Designing a minibinder against Competence protein J

The target is Competence protein J (ComJ) from Nitrobacteraceae, or possibly one domain of it: MSITCPCELIGRDLLIEVDFANHCYTEKFVEGVHTIEQILLTEAEDRHRVFCPVRYGLSKQLPDLIKELPKCRVHQTSQSRNYVFVVPLKLQGKPYEIYFMLQRSAGGTAFDLRLTVESAYIDDDGSNVRRRPNKIRFVVLAHKVLTNQPVKFAPR

The starting binder has 66 residues: QKSKSSFDYDLSILPKFLKNATKNLFKILSKMIKKGASSKEIKKFFLKYFLFLKKIIFQLLSFFFQ

The two are predicted to dock like this:
């Protein structure tokens, strides 16, 4: 999957490759709730992952939502190079939070940037968004990543 | 009703899902062999794991399986 993002500062559209990580459709293994045959994969430090029908069902919207990113603002997280796209879903009135990374593409590809959707889920209390949300327009973020500039932190 | 975008999403994640599930299956089987599990125990686990994979694959490919 790919999207295009206008970049006025360089006078052309950026071509962005999109990838979806397993946390979009998996959840943490919980002893006593899950059984060993339900484990799909194991991450570092023996973090086992199990298929999550709820996360999977929500994640089917991700392609359409990601196509809208170039028109939107995104929030910074406390972690460097991690961002969250918050979508107000009508169901249950809770925000759908899409955590992503944005990186320069490897040489020898047609893509300018690579966007990895790391996880997506409904945040029950919305605490990450309600803290000190630093917002940046996605088009500005894409330009800063492309040109290897620091993403501006909004100090007080 | 399943959209074209939703179907393309399922097809994009399926290869990664299968790769990860296969790696995990062999890892568990290898551990069972090292602990001296019988061929009967290994076969039973393989069938249980395969049944779980089958259910998830049908969910991902529900467009193909009416």
């Amino acid at each position: 999957m790919s999207i295009t993002c206008p970049c006025e500062l360089i006078g052309r559209d950026l071509l962005i490759e999109v990838d979806f990580a397993n946390h979009c459709y998996t959840e943490k293994f919980v002893e006593g709730v899950h059984t060993i045959e339900q484990i799909l994969l194991t991450e570092a430090e023996d973090r086992h992952r199990v298929f999550c029908p709820v996360r999977y069902g929500l994640s089917k919207q991700l392609p359409d939502l990601i196509k809208e990113l170039p028109k939107c603002r995104v929030h910074q997280t406390s972690q460097s190079r991690n961002y969250v796209f918050v979508v107000p879903l009508k169901l249950q009135g809770k925000p759908y939070e899409i955590y992503f990374m944005l990186q320069r593409s490897a040489g020898g590809t047609a893509f300018d940037l690579r966007l990895t959707v790391e996880s997506a889920y409904i945040d029950d209390d919305g605490s990450n968004v309600r803290r000190r949300p630093n917002k940046i327009r996605f088009v500005v973020l894409a330009h800063k990543v492309l040109t290897n500039q620091p993403v501006k932190f909004a100090p007080r | 009703q399943k959209s074209k975008s939703s179907f393309d999403y399922d097809l994009s994640i399926l290869p990664k899902f299968l790769k990860n599930a296969t790696k995990n299956l062999f890892k568990i089987l290898s551990k069972m062999i090292k602990k001296g599990a019988s061929s009967k125990e290994i076969k039973k686990f393989f069938l249980k794991y395969f049944l779980f994979l089958k259910k998830i694959i049908f969910q991902l490919l529900s467009f193909f399986f009416q």

The site on the target offers aromatic residues (Phe20, Tyr25, Phe51, Tyr56), a stretch from Ile36 to Thr42 that runs from helix into strand, and charges at Asp19, Glu37, Lys60 and Asp64. Two binder helices lie against it.

Every structure and binding change here is a computational prediction, not an experimental observation. Each round edits the incumbent, the best design so far.

Round 1. Problem: Binder Ser5, in the first helix, hydrogen-bonds to target Asp64. If I introduce Ser5Asp, does binding go down? Solution: Yes, predicted binding drops, and the starting design stays. Asp5 forms a salt bridge with target Lys67 but sits near Asp64, and repulsion between the carboxylates probably outweighs the gain.

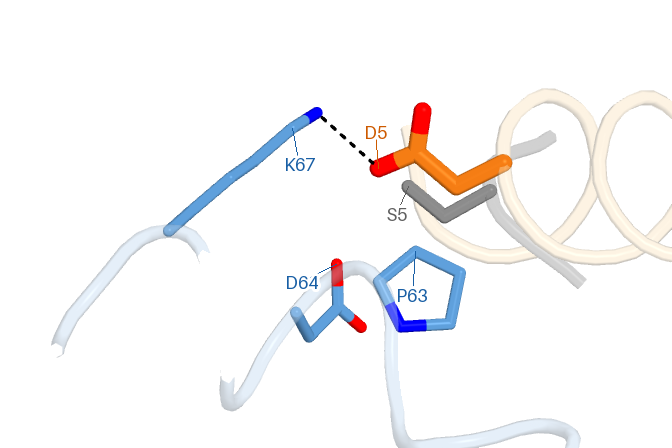
Ser5Asp, with the old side chain gray, the new one orange, and target Pro63, Asp64 and Lys67 blue. Throughout, dashed lines are the polar contacts of just the one model drawn; the text counts only contacts that most of the models share.

Round 2. Problem: Binder Asp10, in the first helix, hydrogen-bonds to target Tyr56 and forms a salt bridge with target Lys60. Can Asp10Leu out-bind the incumbent? Solution: Yes, it is predicted to, and it becomes the incumbent. Leu10 only grazes Tyr56, but binder Tyr9 now rests against that ring. Partly burying a carboxylate here may have cost more than its polar bonds repaid.

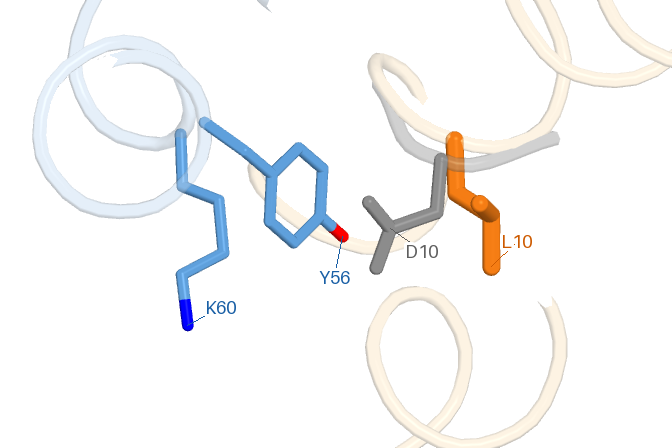
Asp10Leu beside target Tyr56 and Lys60.

Round 3. Problem: Binder Asn20, in the first helix, lies against target Leu41. Will the target be bound less tightly after Asn20Asp? Solution: No, about equally tightly in the model, so the incumbent stays. Asp20 keeps the contact, which seems indifferent to the choice of amide or acid.

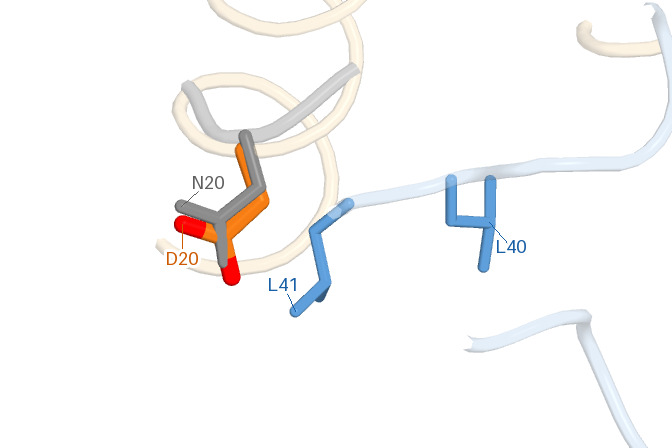
Asn20Asp beside target Leu40 and Leu41.

Round 4. Problem: Binder Asn24, in the first helix, touches target Ile39 and Leu40, while binder Tyr49, in the second, touches target Glu37. Both hydrogen-bond to the Ile39 backbone. Is Asn24Ile + Tyr49Ala worth pursuing for binding? Solution: No, it is predicted to bind far worse, and neither edit is kept. Ile24 touches only target Leu41, and Ala49 makes no lasting contact. Releasing the Glu37 to Leu40 stretch probably explains the loss, but the blame cannot be divided between the edits.

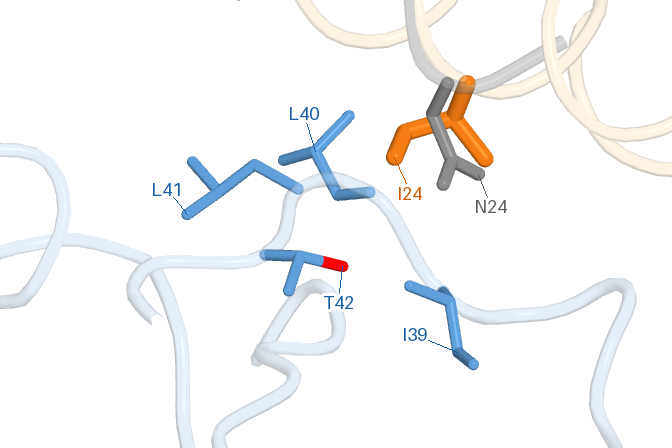
Asn24Ile beside target Ile39, Leu40, Leu41 and Thr42.

Round 5. Problem: Binder Ile13, in the first helix, nestles against target Tyr25 and Tyr56. Is binding increased, decreased or unchanged by Ile13Val? Solution: Decreased, by prediction, so Ile13 stays. Valine reaches Tyr25 but not Tyr56, and binder Tyr9 loses Tyr56 too. One carbon shorter, valine seems to underfill the space beside these rings.

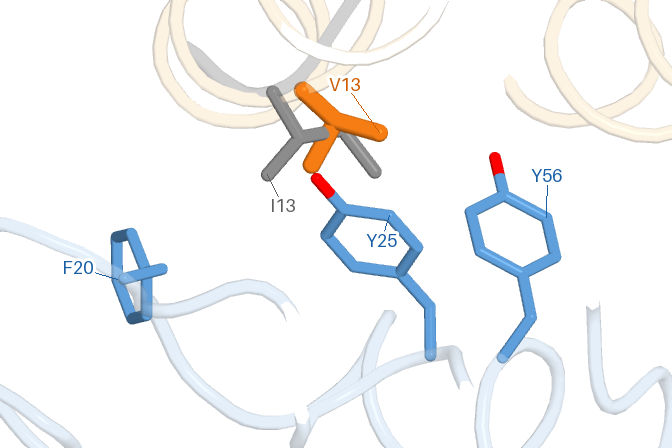
Ile13Val among target Phe20, Tyr25 and Tyr56.

Round 6. Problem: Binder Ile13 still touches target Tyr25 and Tyr56. How would binding shift if the binder took on Ile13Glu? Solution: It is predicted to weaken greatly, and the edit is dropped. The model settles on no reliable bound arrangement, so there are no new contacts to read. Forcing a charge into an aromatic patch is a plausible cause.

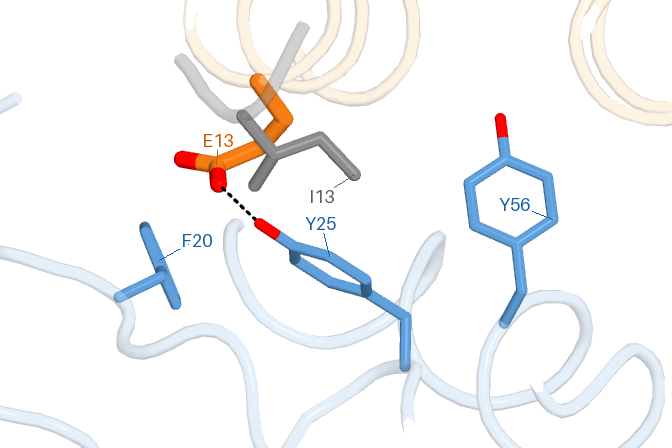
Ile13Glu among target Phe20, Tyr25 and Tyr56.

Round 7. Problem: Binder Ser62, in the second helix, has no persistent contact with the target. If I introduce Ser62Glu, does binding go down? Solution: No, predicted binding holds roughly steady, and the incumbent stays. Glu62 finds no stable partner either, presumably because it lies outside the interface.

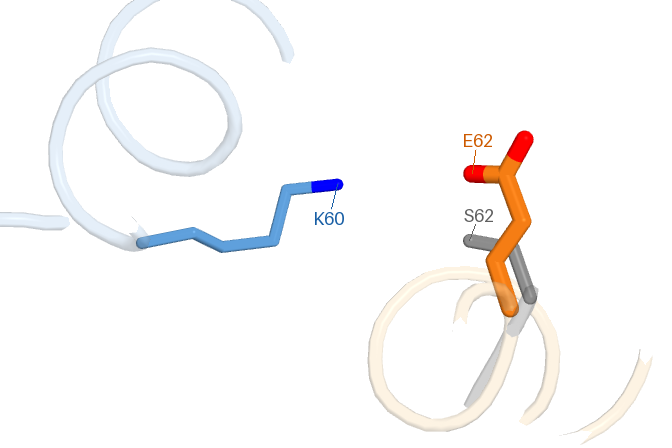
Ser62Glu shown with target Lys60.

Round 8. Problem: Binder Leu60, in the second helix, touches target Phe51 and Tyr56, and its backbone hydrogen-bonds to Tyr56. Can Leu60Trp out-bind the incumbent? Solution: No, it falls short in the prediction and is set aside. Trp60 keeps both neighbors and adds target Tyr25, but the hydrogen bond disappears. The bulky ring may push the binder backbone out of position.

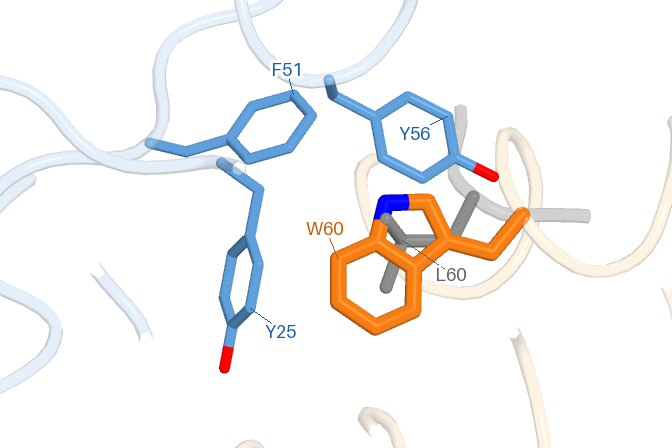
Leu60Trp among target Tyr25, Phe51 and Tyr56.

Round 9. Problem: Binder Ser6, in the first helix, just brushes target Lys60, and binder Phe52, in the second, lies against target Glu37 and Gln38. Will the target be bound less tightly after Ser6Thr + Phe52Tyr? Solution: No, more tightly in the model, and both edits enter the incumbent. Thr6 makes fuller contact with Lys60, Tyr52 keeps the same partners, and binder Leu10 settles against target Tyr56. The added methyl may improve packing, and the added hydroxyl may suit its polar neighbors, but neither edit is tested alone.

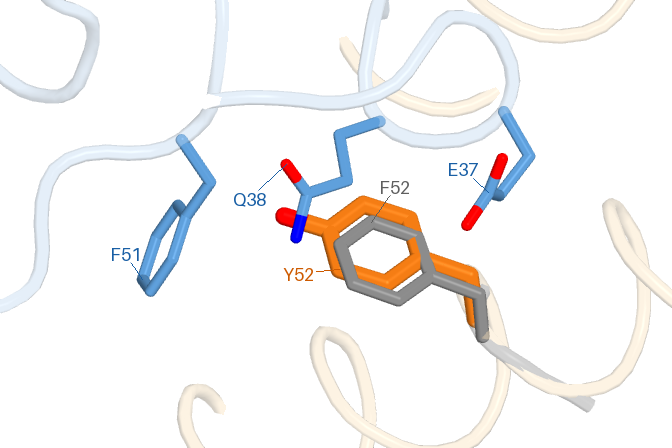
Phe52Tyr beside target Glu37, Gln38 and Phe51.

Round 10. Problem: Binder Tyr49 touches target Glu37 and hydrogen-bonds to the backbone of target Ile39. Is Tyr49Lys worth pursuing? Solution: Not for binding, which is predicted to be about unchanged, so Tyr49 stays. Lys49 keeps those interactions and also bonds to the Glu37 backbone. However, binder Asn24 loses its hydrogen bond to Ile39, and binder Lys48 its salt bridge with Glu37. Gains and losses appear to cancel.

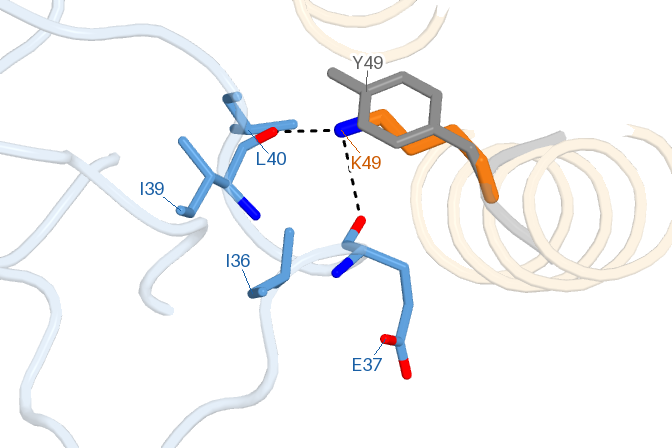
Tyr49Lys beside target Ile36, Glu37, Ile39 and Leu40.

Round 11. Problem: Binder Asn24 touches target Ile39, Leu40 and Leu41 and hydrogen-bonds to the Ile39 backbone. Is binding increased, decreased or unchanged by Asn24Met? Solution: Increased, by prediction, giving a new incumbent. Met24 gives up the hydrogen bond but keeps those neighbors and reaches target Thr42, while binder Ile28 now meets target Ile36. A long, flexible, nonpolar side chain probably fits this largely hydrophobic stretch better.

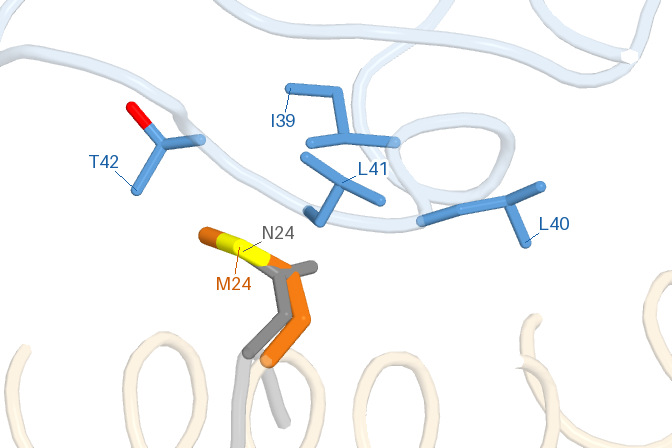
Asn24Met beside target Ile39, Leu40, Leu41 and Thr42.

Round 12. Problem: Binder Ser5 still hydrogen-bonds to target Asp64. How would binding shift if the present incumbent took on Ser5Asp? Solution: It is expected to weaken, so Ser5 stays. Asp5 again pairs with target Lys67 close to Asp64. Binder Tyr9, Ser12 and Gln59 lose contact with target Tyr56, Phe20 and Phe51, respectively, suggesting that the repulsion unsettles the wider interface.

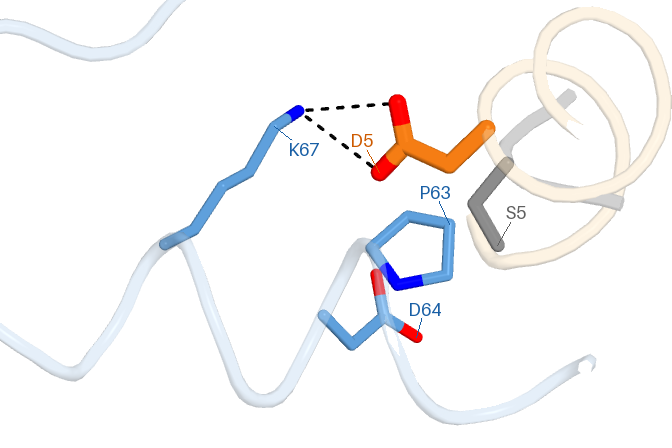
Ser5Asp beside target Pro63, Asp64 and Lys67.

Round 13. Problem: Binder Phe45, in the second helix, leans on target Ile36 and Glu37. If I introduce Phe45Tyr, does binding go down? Solution: Yes, computed binding drops, and the edit is discarded. Tyr45 has the same partners, but binder Tyr49 loses its hydrogen bond to the backbone of target Ile39. The new hydroxyl may disturb Tyr49, a helical turn away.

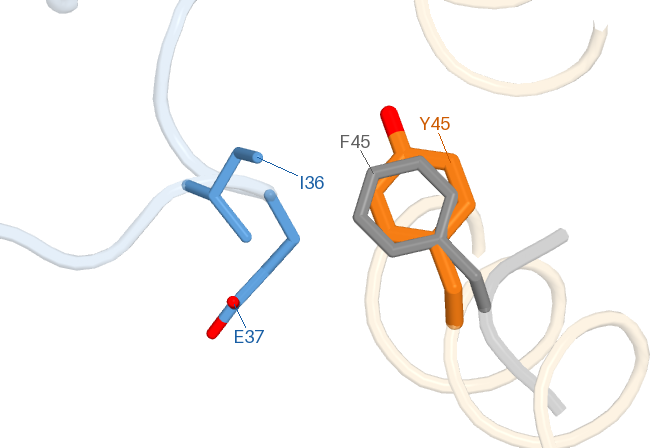
Phe45Tyr beside target Ile36 and Glu37.

Round 14. Problem: Binder Asn20 still touches target Leu41, now alongside binder Met24. Can Asn20Asp out-bind this incumbent? Solution: No, the prediction is roughly a tie, and Asn20 stays. Asp20 keeps the Leu41 contact, and its charge apparently neither helps nor hinders.

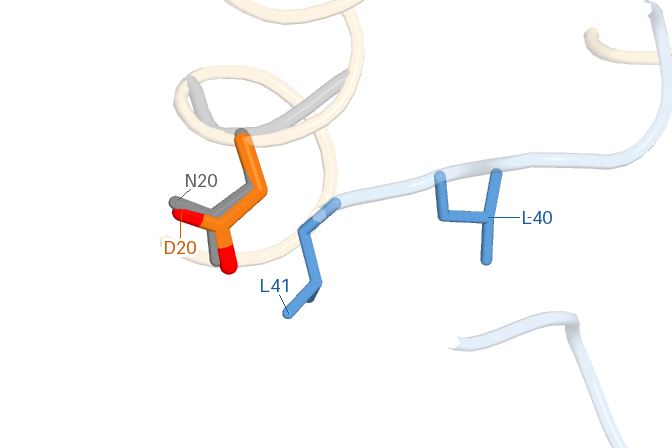
Asn20Asp shown with target Leu40 and Leu41.

Round 15. Problem: Binder Ser5 hydrogen-bonds to target Asp64. Binder Lys16, in the first helix, forms a salt bridge with target Asp19 and hydrogen-bonds to the backbone of target Phe20. Will the target be bound less tightly after Ser5Asp + Lys16Arg? Solution: Yes, less tightly in the model, and neither edit is kept. Arg16 reproduces the lysine's interactions, while Asp5 again pairs with target Lys67 near Asp64. Binder Tyr9 loses target Tyr56, and binder Ser12 loses Phe20. Ser5Asp alone hurts this same incumbent, so it is the likely cause, and the effect of Lys16Arg remains unknown.

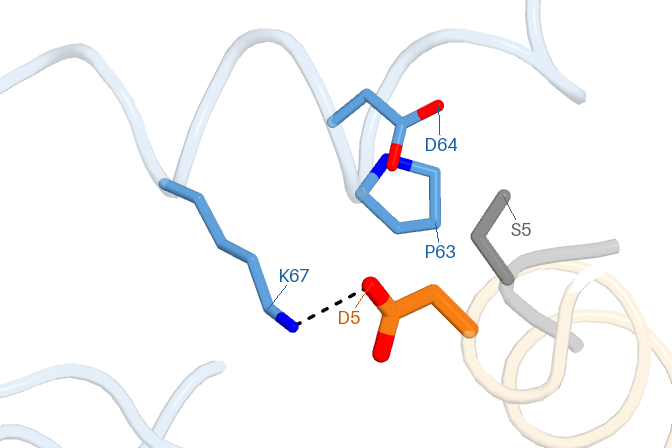
Ser5Asp shown with target Pro63, Asp64 and Lys67.

Round 16. Problem: Binder Phe17, in the first helix, rests against target Leu40. Is Phe17Trp worth pursuing for binding? Solution: No, it is predicted to bind worse, so Phe17 stays. Trp17 adds contact with target Tyr25, and binder Asn20 reaches Leu40, but binder Tyr49 loses both target Glu37 and its bond to the backbone of target Ile39. The larger ring may wedge the second helix away from that stretch.

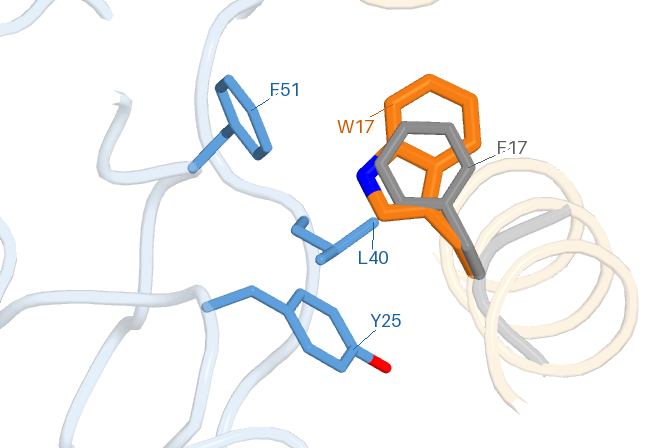
Phe17Trp among target Tyr25, Leu40 and Phe51.

The best design carries Ser6Thr + Asp10Leu + Asn24Met + Phe52Tyr, has a confidently modelled interface, and is predicted to bind far better than the start: QKSKSTFDYLLSILPKFLKNATKMLFKILSKMIKKGASSKEIKKFFLKYFLYLKKIIFQLLSFFFQ

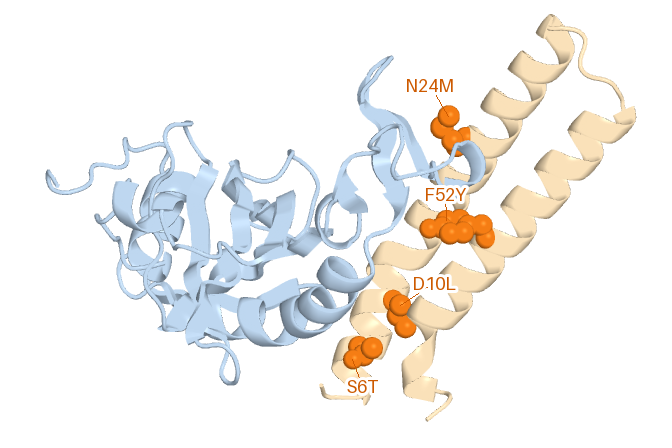
The final complex, with the target pale blue, the binder pale orange, and the side chains that differ from the start as orange spheres.

What does this target want from a binder? Around target Tyr25 and Tyr56, the predictions favor well-sized nonpolar side chains: binder Leu10 over aspartate, Ile13 over valine and especially glutamate, and Leu60 over tryptophan, with binder Tyr9 lying against Tyr56.

Along target Ile36 to Thr42, they favor methionine at binder position 24, phenylalanine at 17 and 45, and a residue at 49 that hydrogen-bonds to the target's Ile39 backbone, as tyrosine and lysine both do. Binder Thr6 and Tyr52 are favored as a pair. Binder Lys16 and Lys48 supply modelled salt bridges to target Asp19 and Glu37, though their worth is not isolated, and binder positions 20 and 62 accept the acids tried without predicted gain.

The predictions argue against aspartate at binder position 5, where a neutral serine suits target Asp64, and against added bulk that costs existing hydrogen bonds at binder positions 49 and 60.